Engineer: The target is ribosomal protein L11 methyltransferase from Thermaceae: MWVYRLKGTLEALDPILPGLFDGGARGLWEREGEVWAFFPAPVDLPYEGVWEEVGDEDWLEAWRRDLKPALAPPFVVLAPWHTWEGAEIPLVIEPGMAFGTGHHETTRLALKALARHLRPGDKVLDLGTGSGVLAIAAEKLGGKALGVDIDPMVLPQAEANAKRNGVRPRFLEGSLEAALPFGPFDLLVANLYAELHAALAPRYREALVPGGRALLTGILKDRAPLVREAMAGAGFRPLEEAAEGEWVLLAYGR

The starting minibinder is: MRRRFRLALKVNGEEVVSRFFLPDGDPTSSEVEEHVRILLPHIDASGDLEAHVYDEDGRHVRFLAR

Here is the predicted structure of the unmutated complex.
Amino acid sequence: MWVYRLKGTLEALDPILPGLFDGGARGLWEREGEVWAFFPAPVDLPYEGVWEEVGDEDWLEAWRRDLKPALAPPFVVLAPWHTWEGAEIPLVIEPGMAFGTGHHETTRLALKALARHLRPGDKVLDLGTGSGVLAIAAEKLGGKALGVDIDPMVLPQAEANAKRNGVRPRFLEGSLEAALPFGPFDLLVANLYAELHAALAPRYREALVPGGRALLTGILKDRAPLVREAMAGAGFRPLEEAAEGEWVLLAYGR
Amino acid sequence: MRRRFRLALKVNGEEVVSRFFLPDGDPTSSEVEEHVRILLPHIDASGDLEAHVYDEDGRHVRFLAR
């Protein structure tokens, strides 16, 4: 990775910022009177910046290797190099570069809620599937899962994780819209964010059978009223709420 | 024209970096992770890492967590 360092602020350099991105810059960072533009490799640019190589690959690998097993009873989330001697159901997930490891409070909240609400044979939608961890967990509980994500680059990783776990959920590129033809579902689990849940609430009802359930997380405590109002407005009844740290899970019945 | 988004990195719940970026279209998880990977060597990221992305109205549009 390379950085192109320019003297000035983002405001002062605004006329050339599009040219940096057109030249292949992936992001900009303003620091102490400089703008740092990040590139995969040095390129010929008509500006007065200075190139510096930034070596970080060994640092990222060491950080990934520092991960520990994550308990979310009845599950434990493991990286492929972990060993586990407990009675928990293993979820073997290859970590991403920095995210998608299964350690976050919202993933634990969702995993525990799946165990409480999923009935064997349930048709399950995992909206925003990412690493596939929730779809995989649903399959291990005896459900039949469809995982969807708008980022097609995560789907091969989700497929590989499912294979590591001996299950075969379906994975599909798209949003809730792409999942609807495969519905209606008995259970929806979504680790997203409050504003998206609120916008999707009427469509969640469309995605679920009568008596179906929605398990919603990725919601900060301070944003939960937004989701509660939207779900009530869409005709959902509350079933349970769970919290861990600043994060909540909200469960609803259709 | 590219839309402006704010990437906020939190370590142990505390925001340690807040920067704007201009993705091509809506930010994906892979695009956010690439931005984070670039920034990590330049911050003290020992701990639980979260990435929060907000649009120009301050609305949450992407969330990645360890």
């Amino acid at each position: 990775m390379w950085v192109y360092r320019l003297k000035g602020t983002l405001e002062a350099l605004d006329p050339i910022l599009p040219g940096l991105f057109d030249g292949g810059a992936r992001g900009l960072w303003e620091r102490e009177g400089e703008v740092w533009a990040f590139f995969p490799a040095p390129v010929d640019l008509p500006y007065e910046g200075v190139w510096e190589e930034v070596g970080d690959e060994d640092w990222l690998e060491a950080w990934r290797r520092d991960l520990k097993p994550a308990l979310a009873p009845p599950f434990v989330v493991l990286a492929p190099w972990h060993t586990w001697e407990g009675a928990e159901i293993p979820l073997v997930i290859e970590p991403g570069m920095a995210f998608g490891t299964g350690h976050h409070e919202t993933t634990r909240l969702a995993l525990k809620a799946l165990a409480r609400h999923l009935r064997p044979g349930d048709k399950v939608l995992d909206l925003g599937t990412g690493s596939g961890v929730l779809a995989i967990a649903a399959e291990k509980l005896g459900g039949k899962a469809l995982g969807v994500d708008i980022d097609p680059m995560v789907l091969p990783q989700a497929e590989a994780n499912a294979k590591r776990n001996g299950v075969r959920p379906r994975f599909l590129e798209g949003s809730l819209e792409a999942a609807l033809p495969f519905g209606p579902f008995d259970l929806l689990v979504a680790n997203l964010y409050a504003e998206l849940h609120a916008a999707l609430a009427p469509r969640y009802r469309e995605a679920l059978v009568p008596g179906g359930r929605a398990l919603l997380t990725g919601i900060l405590k301070d944003r939960a009223p937004l989701v509660r109002e939207a779900m009530a407005g869409a005709g959902f009844r509350p079933l349970e709420e769970a919290a861990e740290g600043e994060w909540v899970l909200l469960a609803y019945g259709r | 024209m590219r839309r402006r988004f704010r990437l906020a990195l939190k370590v142990n719940g505390e925001e340690v970096v807040s920067r704007f970026f201009l993705p091509d279209g809506d930010p994906t998880s892979s695009e956010v992770e690439e931005h984070v990977r670039i920034l990590l060597p330049h911050i003290d990221a020992s701990g639980d890492l979260e990435a929060h992305v907000y649009d120009e109205d301050g609305r949450h549009v992407r969330f990645l967590a360890r």

Analyst: All structures and outcomes here are computed predictions, with no experimental measurement behind them.

Engineer: Does changing the binder's threonine 28 to aspartate cost us anything in binding?

Analyst: Yes, predicted binding drops. The substitution puts a negative charge in a loop, but neither version has a reliable placement on the target, so contacts cannot explain the loss. The starting design remains the parent sequence, the one we build on.

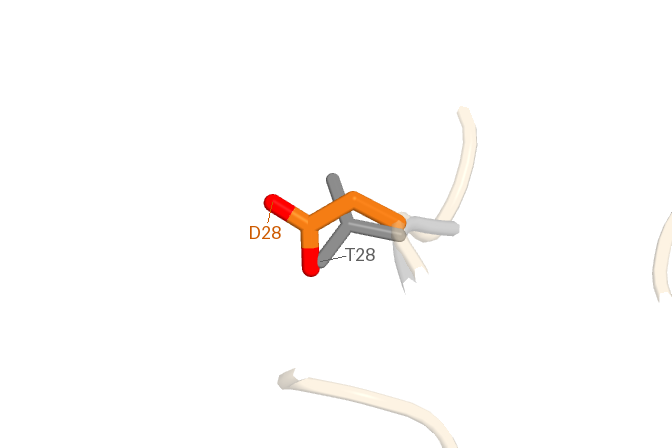
Threonine 28 to aspartate, with the old binder overlaid on the new pose, has the old side chain in gray and the new in orange, while target residues, otherwise blue, are too distant to appear. The close-ups each come from a single predicted structure, whose polar contacts are dashed; the text follows the consensus of the predictions, so the two can differ.

Engineer: Does glutamate 33 to lysine weaken binding?

Analyst: No, predicted binding looks unaffected. This reverses a charge in the binder's first helix, but how either version sits on the target is too uncertain to interpret. Glu33 stays.

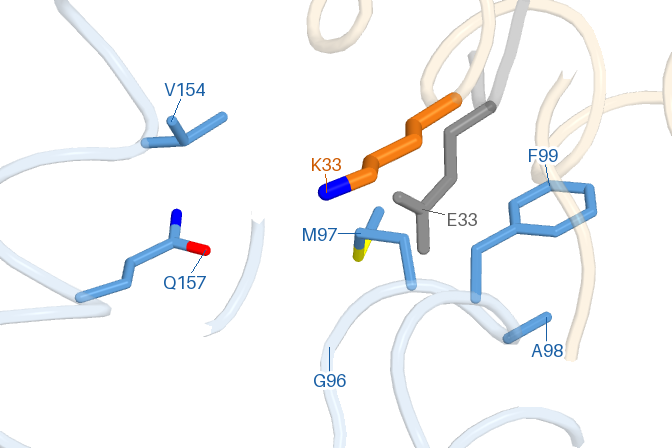
Glutamate 33 to lysine is shown near target Met97, Phe99, Val154 and Gln157.

Engineer: Is the arginine 62 to aspartate mutant affinity-enhancing, affinity-reducing or neutral?

Analyst: Neutral, as modelled. The aspartate, on the binder's fourth strand, only grazes target Tyr193, and the parent sequence offers no dependable pose for comparison. We keep Arg62.

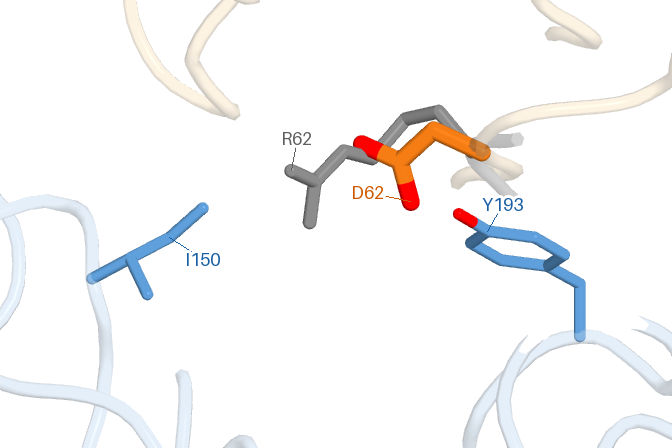
Arginine 62 to aspartate is shown with target Ile150 and Tyr193.

Engineer: State whether histidine 42 to phenylalanine is favourable or unfavourable for binding.

Analyst: Favourable, by a large predicted margin. With histidine at this position in the first helix, the binder has no convincing placement. Phe42 settles against target Trp29, Phe38 and Val54, an aromatic and aliphatic patch that probably suits a nonpolar ring better than a polar imidazole. This mutant becomes the parent sequence.

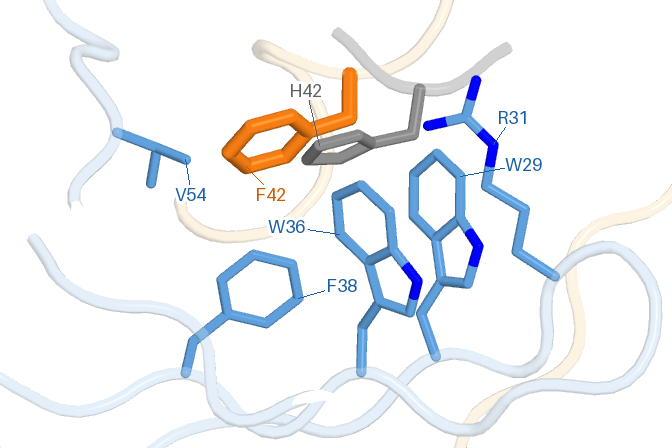
Histidine 42 to phenylalanine is shown among target Trp29, Arg31, Trp36, Phe38 and Val54.

Engineer: Explain briefly how phenylalanine 20 to leucine changes binding.

Analyst: It leaves predicted binding as is. On the binder's second strand, Phe20 rests against target Phe21, whereas the leucine meets target Trp29. One hydrophobic contact replaces another, which may be an even trade. The parent sequence keeps Phe20.

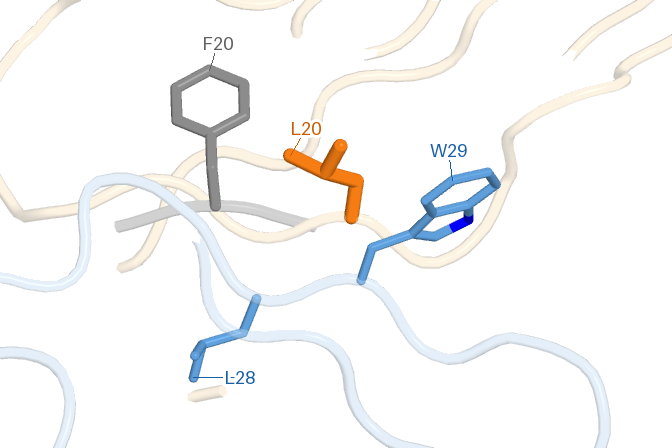
Phenylalanine 20 to leucine is shown by target Leu28 and Trp29, with the old binder overlaid on the new pose.

Engineer: True or false: histidine 60 to glutamine strengthens binding.

Analyst: True, computed binding improves. Both residues lie against target Tyr193 from a binder loop, so the local contact doesn't explain the gain. Elsewhere, binder Arg66 picks up a hydrogen bond to the backbone of target Ala98, so the benefit may be indirect. Gln60 is carried forward.

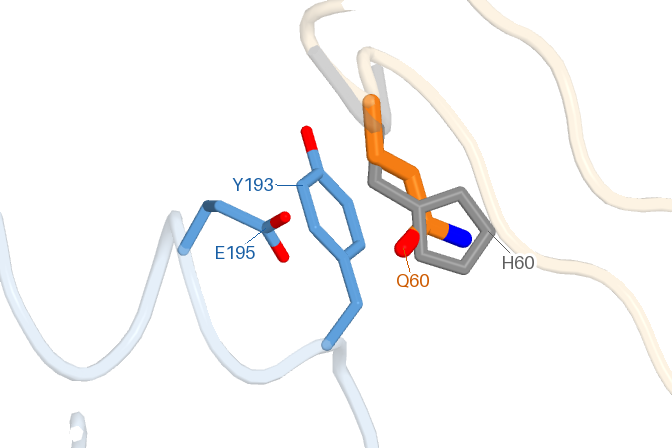
Histidine 60 to glutamine is shown beside target Tyr193 and Glu195.

Engineer: Does arginine 62 to phenylalanine cost us any binding?

Analyst: Yes, binding is predicted to fall. The arginine skims target Ile150 and Tyr193, and the ring only brushes Tyr193, so it finds little surface to bury against. Binder Arg2 and Arg4 also lose their salt bridges to target Asp22 and Asp14, respectively. Those losses may outweigh a new backbone hydrogen bond between binder Arg19 and target Glu30. Arg62 stays.

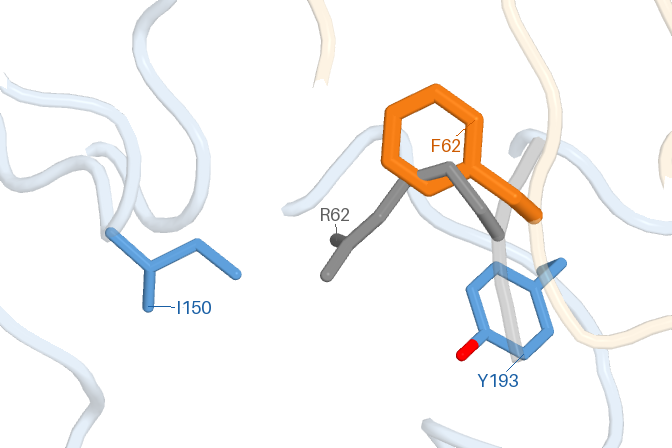
Arginine 62 to phenylalanine is shown with target Ile150 and Tyr193.

Engineer: Does arginine 19 to phenylalanine weaken binding?

Analyst: No, it strengthens it in the prediction. Arg19, on the binder's second strand, contacts target Leu10 and forms a salt bridge with target Asp14. Phe19 instead lies against target Gly27, Leu28 and Phe38.

Its neighbours rearrange too. Binder Val17 takes over from Val16 on target Trp29, and binder Phe20 gains a backbone-to-backbone hydrogen bond with target Leu28 as binder Ser18 loses its bond to that residue. Nonpolar packing and pairing with the target's strand plausibly repay the lost salt bridge. Phe19 joins the parent sequence.

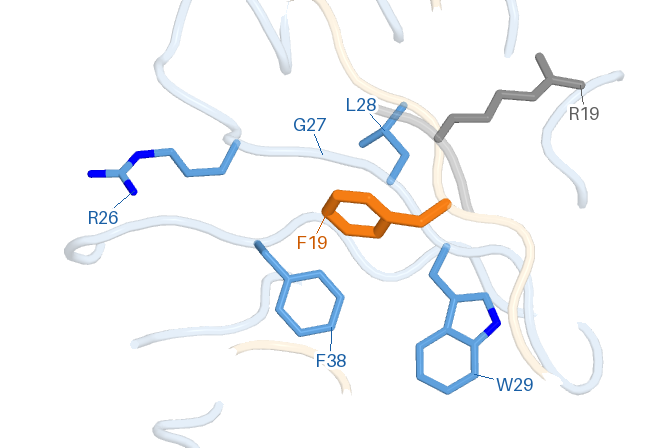
Arginine 19 to phenylalanine is shown near target Gly27, Leu28, Trp29 and Phe38, with the old binder overlaid on the new pose.

Engineer: How would you classify the effect of leucine 22 to methionine on affinity?

Analyst: Neutral in the prediction. Either side chain reaches from a binder loop to target Phe21. They are hydrophobic and similar in size, and methionine's extra flexibility seems to add nothing. We keep Leu22.

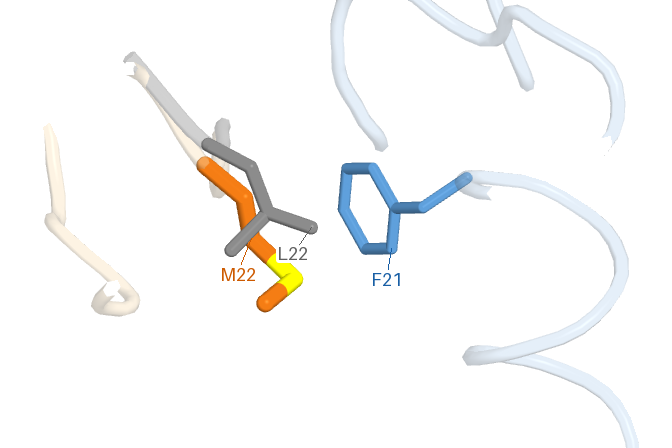
Leucine 22 to methionine is shown next to target Phe21.

Engineer: Are phenylalanine 20 to leucine and glutamate 50 to aspartate, made together, favourable or unfavourable?

Analyst: Favourable for predicted binding. Binder Leu20 keeps the backbone hydrogen bond with target Leu28 and exchanges packing on target Leu10 for Phe21 and Leu28. On the binder's third strand, Glu50 touches and hydrogen-bonds to target His104 and Trp247, while the shorter Asp50 retains only His104. New contacts elsewhere include binder Leu40 with target Trp63 and binder Ile43 with target Trp29.

The pair may let the binder seat better, but neither substitution can take the credit, since the neutral result for Leu20 alone comes from a different parent sequence. Both are carried forward.

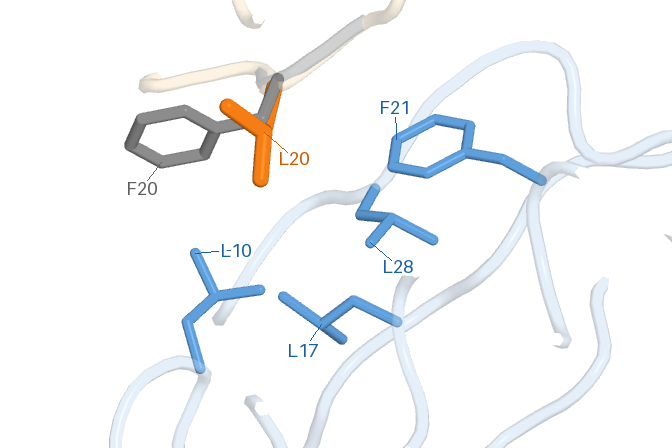
Phenylalanine 20 to leucine is shown among target Leu10, Leu17, Phe21 and Leu28.

Engineer: What does serine 18 to histidine do to binding?

Analyst: It erodes predicted binding. The serine, on the second strand, makes only glancing contact with target Leu28, Trp29 and Glu30, and histidine merely adds a light touch on target Leu10. Despite some new contacts elsewhere, binder Leu40 and Ala45 come off target Trp63, and binder His35 leaves target Arg26. The bulkier ring may shift the binder without gaining a hold of its own. Ser18 stays.

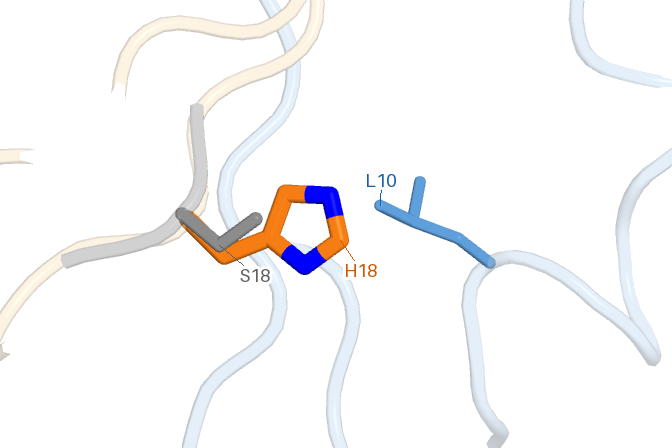
Serine 18 to histidine is shown with target Leu10.

Engineer: True or false: phenylalanine 19 to tyrosine strengthens binding.

Analyst: False; modelled binding gets weaker. Tyrosine keeps target Leu28 and reaches Leu10, but gives up Gly27 and Phe38. Binder Leu20 loses its backbone bond to target Leu28, and binder Val16 replaces Val17 on target Trp29. This resembles the arrangement with Arg19, suggesting that the site the phenylalanine occupies accepts a polar tip poorly, even a single hydroxyl. We keep Phe19.

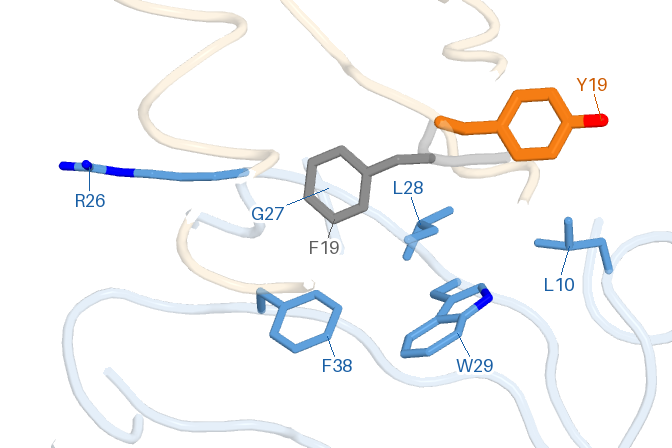
Phenylalanine 19 to tyrosine is shown near target Leu10, Gly27, Leu28 and Phe38.

Engineer: Is there a binding cost to changing valine 17 to tryptophan?

Analyst: Yes, a large predicted one. Val17, on the binder's second strand, sits against target Trp29, which the much bigger tryptophan hardly contacts. Binder Phe19 also loses target Gly27 and Phe38, and the salt bridge from binder Arg4 to target Asp14 breaks. The indole probably cannot fit where valine does and displaces the strand. A new salt bridge from binder Lys10 to target Glu246 apparently cannot compensate, and Val17 stays.

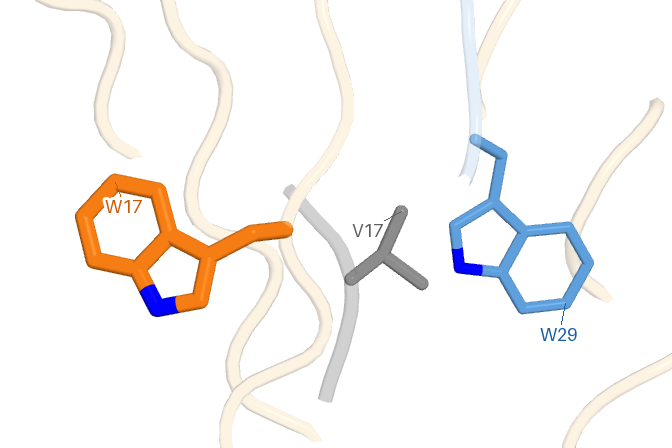
Valine 17 to tryptophan is shown beside target Trp29.

Engineer: Does histidine 52 to tryptophan weaken binding?

Analyst: Yes, it is predicted to. His52, on the binder's third strand, scarcely reaches target Trp247, while the tryptophan presses against both that residue and target Leu220. However, binder Asp50 loses its packing on target His104, and binder Phe63 loses target Leu192. The larger ring may gain its contacts at its neighbours' expense. The parent sequence keeps His52.

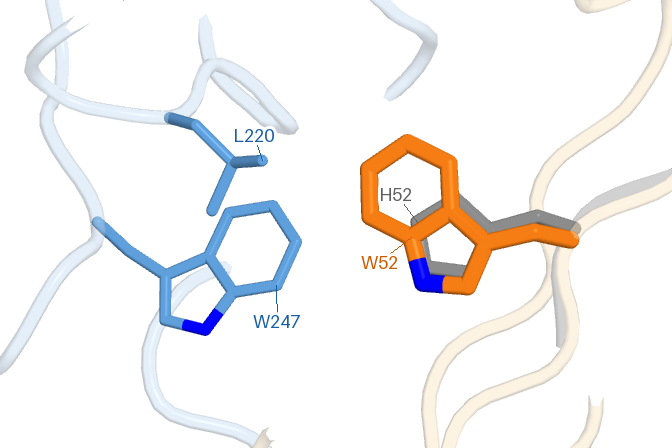
Histidine 52 to tryptophan is shown with target Leu220 and Trp247.

Engineer: Classify the arginine 66 to leucine mutant as affinity-enhancing, affinity-reducing or neutral.

Analyst: Neutral, as computed. Arg66, at the binder's C-terminus, lies against target Trp63 and His103 and makes backbone hydrogen bonds with target Gly100, Thr101 and Gly102. Leucine gives these up and rests on target Phe99. That hydrophobic contact may compensate, though the contacts don't readily explain so even a result. Arg66 stays.

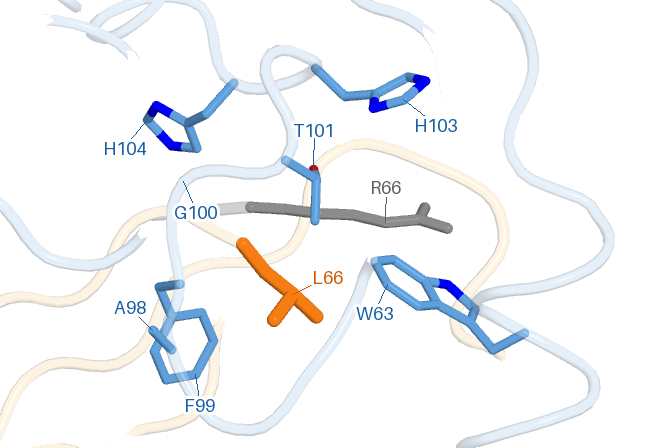
Arginine 66 to leucine is shown near target Trp63, Phe99, Gly100, Thr101 and His103.

Engineer: Which design is best overall?

Analyst: The one combining histidine 42 to phenylalanine, histidine 60 to glutamine, arginine 19 to phenylalanine, phenylalanine 20 to leucine and glutamate 50 to aspartate. Its predicted binding is far better than the starting design's, and its interface is modelled with confidence.

Its sequence is: MRRRFRLALKVNGEEVVSFLFLPDGDPTSSEVEEHVRILLPFIDASGDLDAHVYDEDGRQVRFLAR

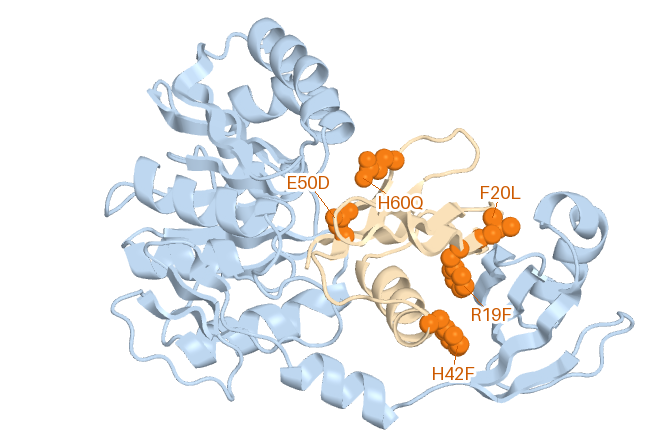
The whole final complex is shown with the target in pale blue, the binder in pale orange and the side chains that differ from the start as orange spheres.

Engineer: What does this target want from a binder?

Analyst: The predictions favour nonpolar side chains of the right size on the target's strands around Leu28, Trp29 and Phe38. In the binder, that means phenylalanine at 42 and 19 and a compact valine at 17. Leucine at 20 pairs its backbone with target Leu28, and either leucine or methionine at 22 covers target Phe21.

Along the target's loops, they favour glutamine over histidine at binder position 60, against target Tyr193. Binder Asp50, favoured together with Leu20, hydrogen-bonds to target His104. Binder Val36, Leu49 and Leu64 meet target Phe99, and binder Phe63 meets target Leu192, Tyr193 and Trp247, though no mutant tests those binder positions.

The predictions disfavour arginine or tyrosine at binder position 19, aspartate at 28, and added bulk at 17, 18 or 52. Phenylalanine at 62 also fares worse, so an aromatic ring seems to help only where a nonpolar patch of the target has room to receive it.